The target was an S-protein homolog from Quercus rubra (northern red oak), possibly a single domain of it. Its binding site lay mostly on strands, with a small contribution from loops, and the binder was a 122-residue nanobody. All structures and binding effects described here were computed, not measured.

Target sequence: MRPFNRLASMLLLSVIATCEALNITPPEVRITIINDLLNPMPIIVHCSSPAKDFGAFAIPKLGKLPFSFQPIPLLSEDVNCSVEWTGQTHNFDFYIYKRDKDRGSICCSWTVREDGPCVQVDQFGSTCYTWT

Starting nanobody: QVQLQESGGGLVQAGDSLRLSCTTSGSTDDIFEYGWFRQAPGEEREFGASIYWGGYTNYADSVKGRFTISRDNAKNTVYLQMNSLKAEDTAVYYCAAKELAGPNTAEYYDYWGQGTQVTVSS

Predicted starting complex, target first:
């Protein structure tokens, strides 16, 4: 018959290891917007969410605009953006909680082209959208 | 990880020019924006100038037209050219860097140098 103290110690160590594996840190979402216009001109990107205005930036061809936020689950926050070039203004939500919350570690790298933005959905493909 | 080291500070007279350098090393490909901040005694750190992806720049109103930020990618160096210096420009100047787009206030910058003193005598 095994000693009770050894079994209790193994069970306690297992519980402690399980609690440490459950790291409760608010998730951070990183969004990167890449200028991939076929006609090589800068774009002006301005993004905001209900909680934060991320600012407006001019991004040259193949340039990147990286930003991040921690979405509040009860608010289901969306990130609304305007993208402008040559006097044309386009809109797109580069983050929608319901659409994007389950994309994992690859969320959310977007390439912007004249017809709309595309997001990488895995290592093999992307999904493209039209401007709204 | 990014390391920043300022140099080029010193004592100058009002009206003089001075160029500060910030040597960058480490994971510099991850940096979106570099900035120069300054701090006079008893004051908070104040934004001066920044340069981000593509060579675009921002300036505080107090230095606009007198200071020029630039970057030499081949030398991994960010410069601050300071012209028409005034006694009010006396401060410790800090090079800083951030990986993400955002406001140009000190709390949004991730990496900092140790600072270089600039003293402008009248």
């Amino acid at each position: 018959m095994r000693p009770f103290n050894r079994l209790a110690s193994m069970l306690l160590l297992s519980v402690i290891a399980t609690c440490e594996a459950l790291n409760i840190t608010p998730p951070e979402v990183r969004i990167t917007i890449i200028n991939d216009l076929l006609n090589p001109m800068p774009i002006i990107v301005h993004c905001s969410s209900p909680a934060k205005d991320f600012g407006a930036f001019a991004i040259p061809k193949l340039g990147k605009l990286p930003f991040s936020f921690q979405p509040i689950p009860l608010l289901s926050e969306d990130v609304n953006c305007s993208v402008e070039w040559t006097g044309q203004t386009h809109n797109f939500d580069f983050y929608i909680y319901k659409r994007d919350k389950d994309r994992g570690s690859i969320c959310c790298s977007w390439t912007v082209r004249e017809d709309g933005p595309c997001v990488q959905v895995d290592q093999f493909g992307s999904t493209c959208y039209t401007w709204t | 990880q990014v390391q920043l080291q300022e140099s080029g500070g010193g004592l100058v007279q009002a009206g003089d020019s001075l160029r500060l350098s910030c040597t960058t090393s480490g994971s510099t490909d991850d940096i979106f924006e570099y900035g120069w901040f300054r701090q006079a005694p008893g004051e908070e750190r104040e934004f001066g100038a920044s340069i981000y992806w593509g060579g675009y720049t921002n300036y505080a109103d107090s230095v606009k037209g007198r200071f020029t930020i630039s970057r030499d990618n081949a030398k991994n160096t960010v410069y601050l050219q300071m012209n028409s210096l005034k006694a009010e420009d006396t401060a410790v100047y800090y090079c800083a860097a951030k990986e993400l787009a955002g406001p140009n206030t000190a709390e949004y910058y991730d990496y900092w140098g140790q600072g270089t003193q600039v003293t402008v005598s009248s």

Numbering runs sequentially along each chain and follows no antibody scheme. In the starting model, binder F32 (CDR1) and A101 (CDR3) met a hydrophobic patch around target F57, L65 and P66. From CDR2, binder Y52, W53 and Y56 covered target F57, A58, P60 and G63. Elsewhere in CDR3, L100 lay against target R30, P66 and F67, and Y108 against target K52. Each variant was made from the best design up to that point, called the working design, and compared with it.

## Variant 1: F32Y

The predicted affinity of the F32Y variant came out far behind that of the starting design, which was kept. Binder F32 had rested against target F57, L65 and P66, whereas the tyrosine variant could not be placed with confidence. The swap adds only a hydroxyl, which may have been crowded or left without a hydrogen-bond partner among these nonpolar residues.

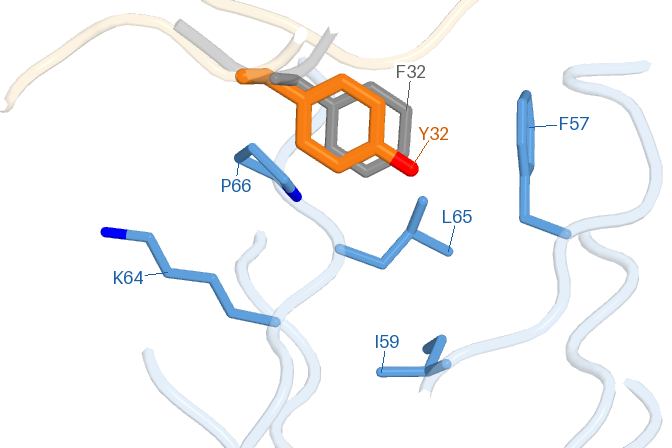
F32Y beside target F57, L65 and P66, with the old side chain in gray, the new one in orange and target residues in blue. The close-ups each come from a single predicted structure, whose polar contacts are dashed; the discussion ignores those that don't recur across predictions.

## Variant 2: L100I

Predicted binding by the L100I variant resembled that of the working design, and the swap was not adopted. Isoleucine touched target R30, P66 and F67, just as leucine had. This CDR3 position apparently tolerated a change in branching at the same size and hydrophobicity.

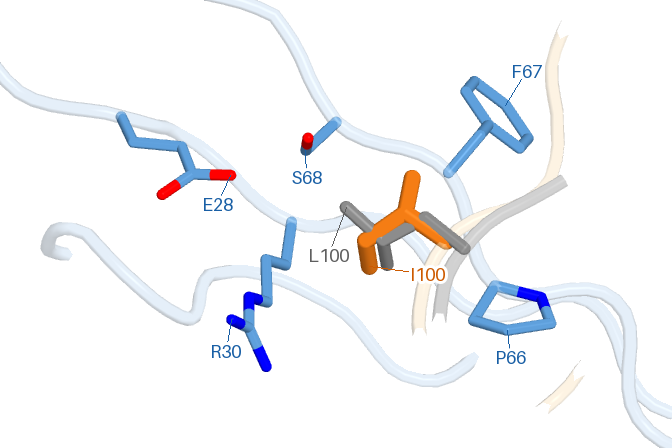
L100I with target R30, P66 and F67.

## Variant 3: L100M

For L100M against the working design, the advantage in modelled binding went to the variant, which replaced it. Methionine kept the contacts with target R30, P66 and F67 and also reached S68. Its longer, flexible side chain probably covered more of this strand surface than leucine or isoleucine could.

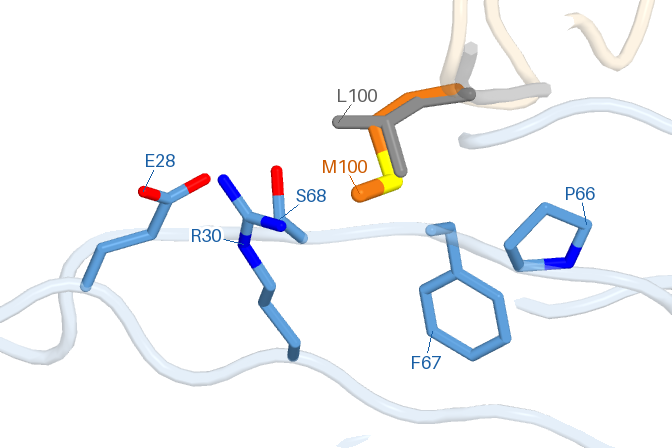
L100M with target R30, P66, F67 and S68.

## Variant 4: F32Y with M100 in place

Modelling of F32Y on the new working design indicated severely impaired binding, and the swap was again dropped. No reliable pose replaced the one in which binder F32 met target F57, L65 and P66. Methionine at binder position 100 evidently did not offset the cost of the hydroxyl.

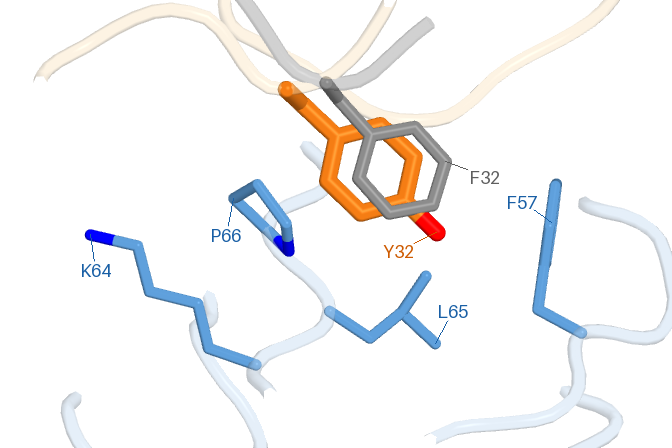
F32Y with target F57, K64, L65 and P66.

## Variant 5: F32Y and W53F

The computed effect of F32Y with W53F on binding was strongly unfavorable, and neither was kept. Binder W53 had lain against target P60 and G63, and F32 against the hydrophobic patch, but the variant's placement was uncertain. Because F32Y alone had done similar damage, the result said little about the smaller ring at position 53.

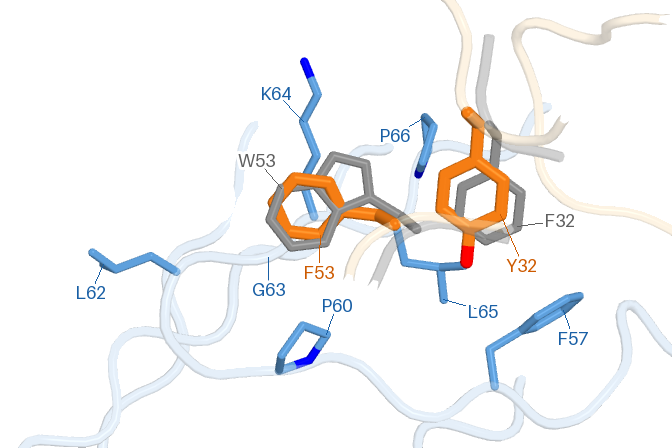
F32Y and W53F with target F57, P60, G63, L65 and P66.

## Variant 6: K98A

The expected affinity of the K98A variant fell far below that of the working design, so lysine stayed. Binder K98, at the start of CDR3, had no consistent contact with the target, yet the variant gave no dependable pose. Contacts did not explain this, although the lysine may have supported the shape of the loop.

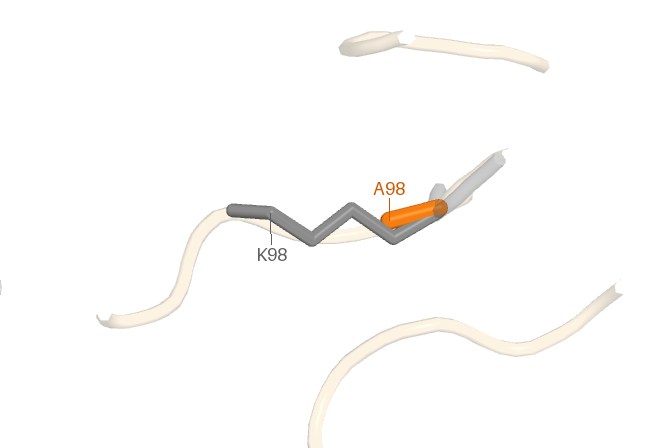
K98A, with the variant laid onto the earlier design's pose and no target residue close enough to be drawn.

## Variant 7: F32L and M100I

Predicted binding by the variant carrying F32L and M100I trailed that of the working design by a wide margin, and both were discarded. Binder F32 had contacted target F57, L65 and P66, and M100 had spanned R30 and P66 to S68. The variant had no well-defined pose. Isoleucine had been tolerated at position 100 earlier, which pointed toward the lost ring at position 32, but F32L was not tested alone.

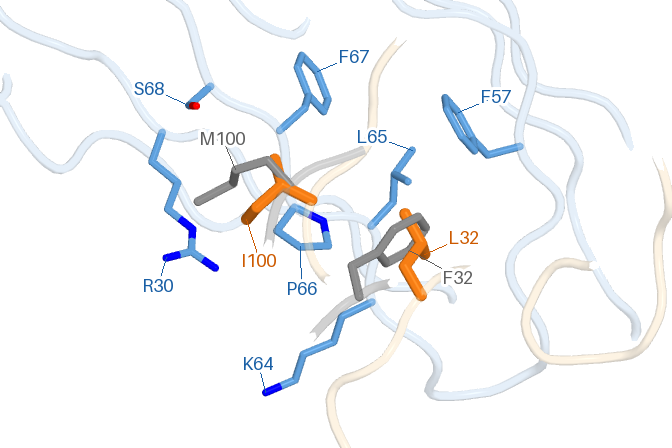
F32L and M100I with target R30, F57 and L65 to S68.

## Variant 8: Y52S

With Y52S, the advantage in computed binding lay heavily with the working design, which was retained. Binder Y52 had packed against target F57 and hydrogen-bonded to the backbone of A58. With serine, the complex could not be modelled confidently. Serine retains a hydroxyl but lacks the ring, and was probably too short to serve either role.

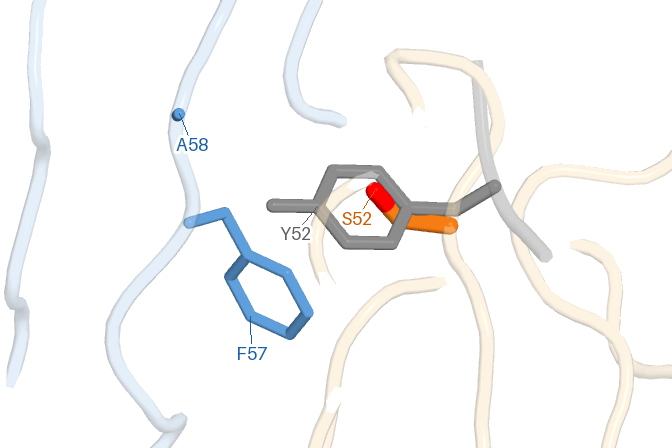
Y52S with target F57 and A58.

## Variant 9: Y56K and E99D

Y56K together with E99D was predicted to impair binding greatly, and the pair was set aside. Binder Y56 had covered target A58 and P60, while E99 in CDR3 only grazed target P66. No trustworthy pose emerged. A charged lysine may have suited that nonpolar surface poorly, or the shorter aspartate may have disturbed CDR3, but the effects could not be separated.

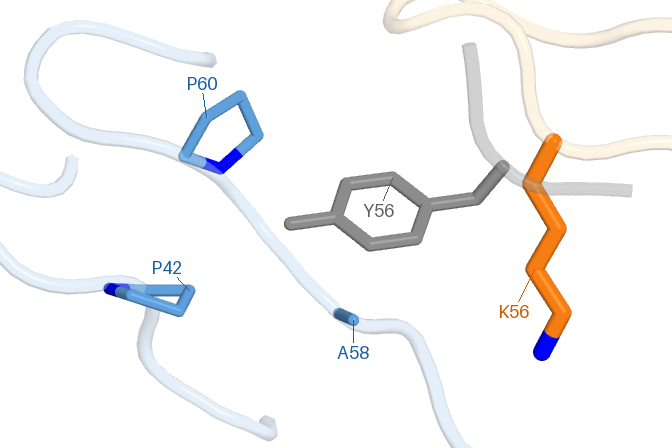
Y56K with target P42, A58 and P60.

## Variant 10: W53D

The modelled effect of W53D on binding was favorable, and the variant became the working design. Tryptophan had packed against target P60 and G63, whereas aspartate only brushed A58, P60, G63 and K64. These lighter contacts did not account for the gain. A small acidic residue may have benefited from the nearby positive charge of target K64, although no salt bridge was identified.

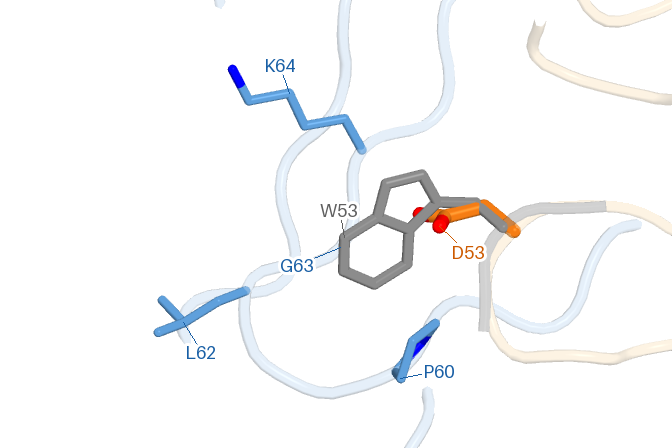
W53D with target P60, L62, G63 and K64.

## Variant 11: Y56T

The predicted affinity of the Y56T variant came out behind that of the working design, so tyrosine remained. The ring of binder Y56 had rested on target A58 and P60, but threonine made no lasting contact. The shorter side chain probably could not reach this surface from CDR2.

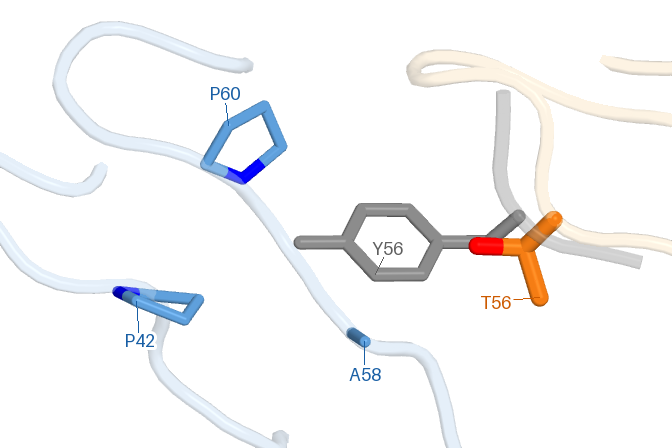
Y56T with target P42, A58 and P60.

## Variant 12: E99M and A101V

Computed binding by the variant with E99M and A101V lagged far behind that of the working design, and neither was carried forward. Binder E99 had made only glancing contact with target P66. Binder A101 had sat against target F57 and L65, with a backbone-to-backbone hydrogen bond to P66. The variant could not be positioned reliably. A branched valine may have crowded this close approach, though E99M could also have contributed.

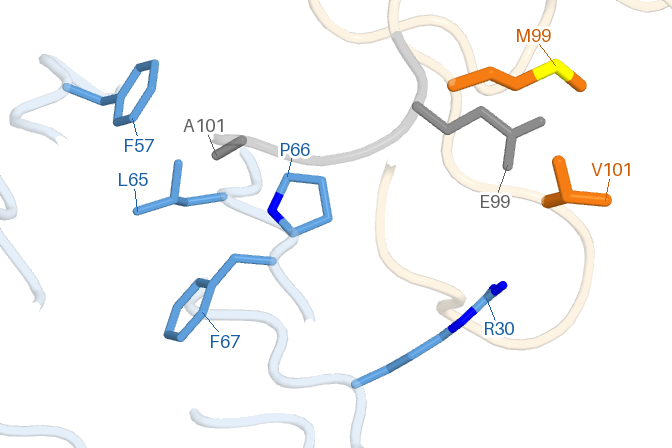
A101V and E99M, with the variant laid onto the earlier design's pose, beside target R30, F57, L65, P66 and F67.

## Variant 13: A101Y

For A101Y, predicted binding strongly favored the working design, which stood. Alanine had fitted against target F57 and L65 while its backbone bonded to P66, and tyrosine left the pose unresolved. This single swap suggested that there was little room at position 101, where a bulky ring would likely force the two backbones apart.

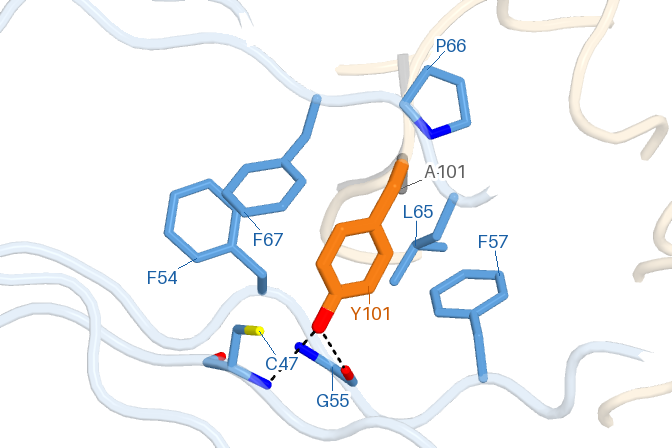
A101Y with target F54, F57, L65, P66 and F67.

## Variant 14: M100F and T105D

Modelling of M100F with T105D indicated improved binding, and both entered the working design. Phenylalanine met the same target residues as methionine (R30, P66, F67 and S68), and neighboring binder A101 gained contact with target F67. Position 105 in CDR3 had no stable target contact as either threonine or aspartate. A rigid ring may have packed better against the arginine, proline and phenylalanine, but neither swap was tested alone.

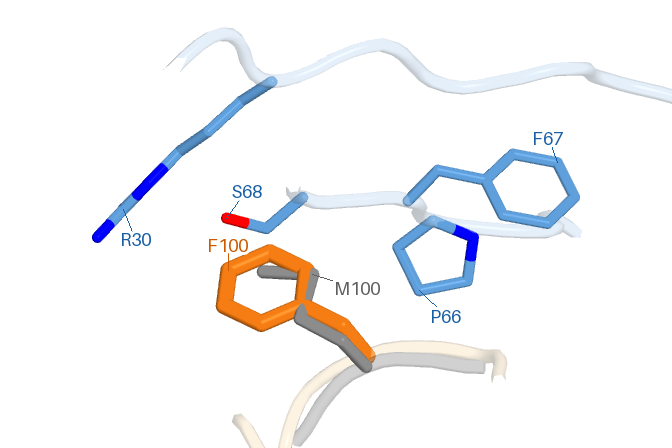
M100F with target R30, P66, F67 and S68.

## Variant 15: E99L and F100N

The expected effect of E99L with F100N on binding was markedly unfavorable, and the working design was unchanged. Leucine lightly touched target R30 and P66, where glutamate had grazed P66. Asparagine hydrogen-bonded to target R30 and still met F67, but lost phenylalanine's packing against R30, P66 and S68. The new bond may have been a poor exchange for that coverage, although removing the charge at binder position 99 could also have mattered.

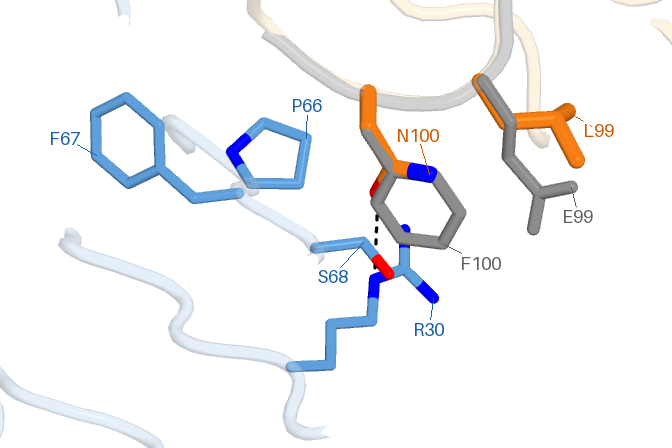
F100N and E99L with target R30, P66, F67 and S68.

## Final design and what the target favors

The best design was variant 14, which differed from the start by W53D, L100F and T105D. It was predicted to bind far better than the starting nanobody, with moderate confidence in the modelled interface.

Final sequence: QVQLQESGGGLVQAGDSLRLSCTTSGSTDDIFEYGWFRQAPGEEREFGASIYDGGYTNYADSVKGRFTISRDNAKNTVYLQMNSLKAEDTAVYYCAAKEFAGPNDAEYYDYWGQGTQVTVSS

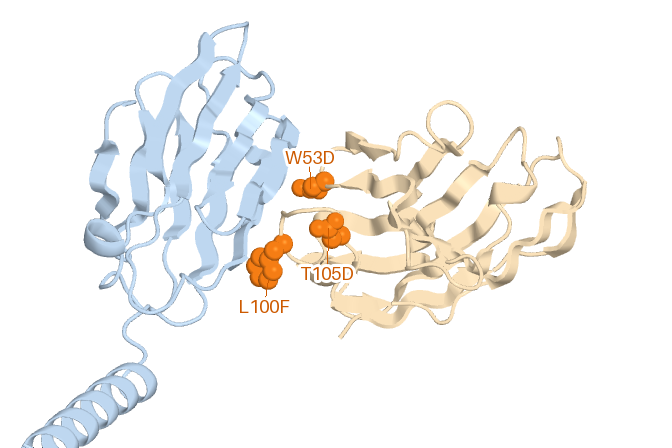
The whole final complex, with the target in pale blue, the binder in pale orange and the side chains that differ from the start as orange spheres.

The predictions favored a close, largely nonpolar fit around target F57 and L65 to F67. Binder position 32 called for phenylalanine, and position 101 for a small alanine with its backbone bonded to target P66. Position 100 suited a long or aromatic hydrophobic side chain reaching from target R30 to S68. Tyrosine was preferred at binder position 52, against target F57 and the A58 backbone, and at position 56, against A58. At position 53, aspartate was favored over tryptophan. Binder P103 (against target K52 and F54) and Y108 (against K52) completed the final interface but were never varied.

The predictions argued against a hydroxyl on the ring at binder position 32, bulk at 101, short side chains at 52 and 56, and replacing K98 with alanine. Changes to E99 and a polar residue at 100 also appeared risky, though they were tested only alongside other swaps.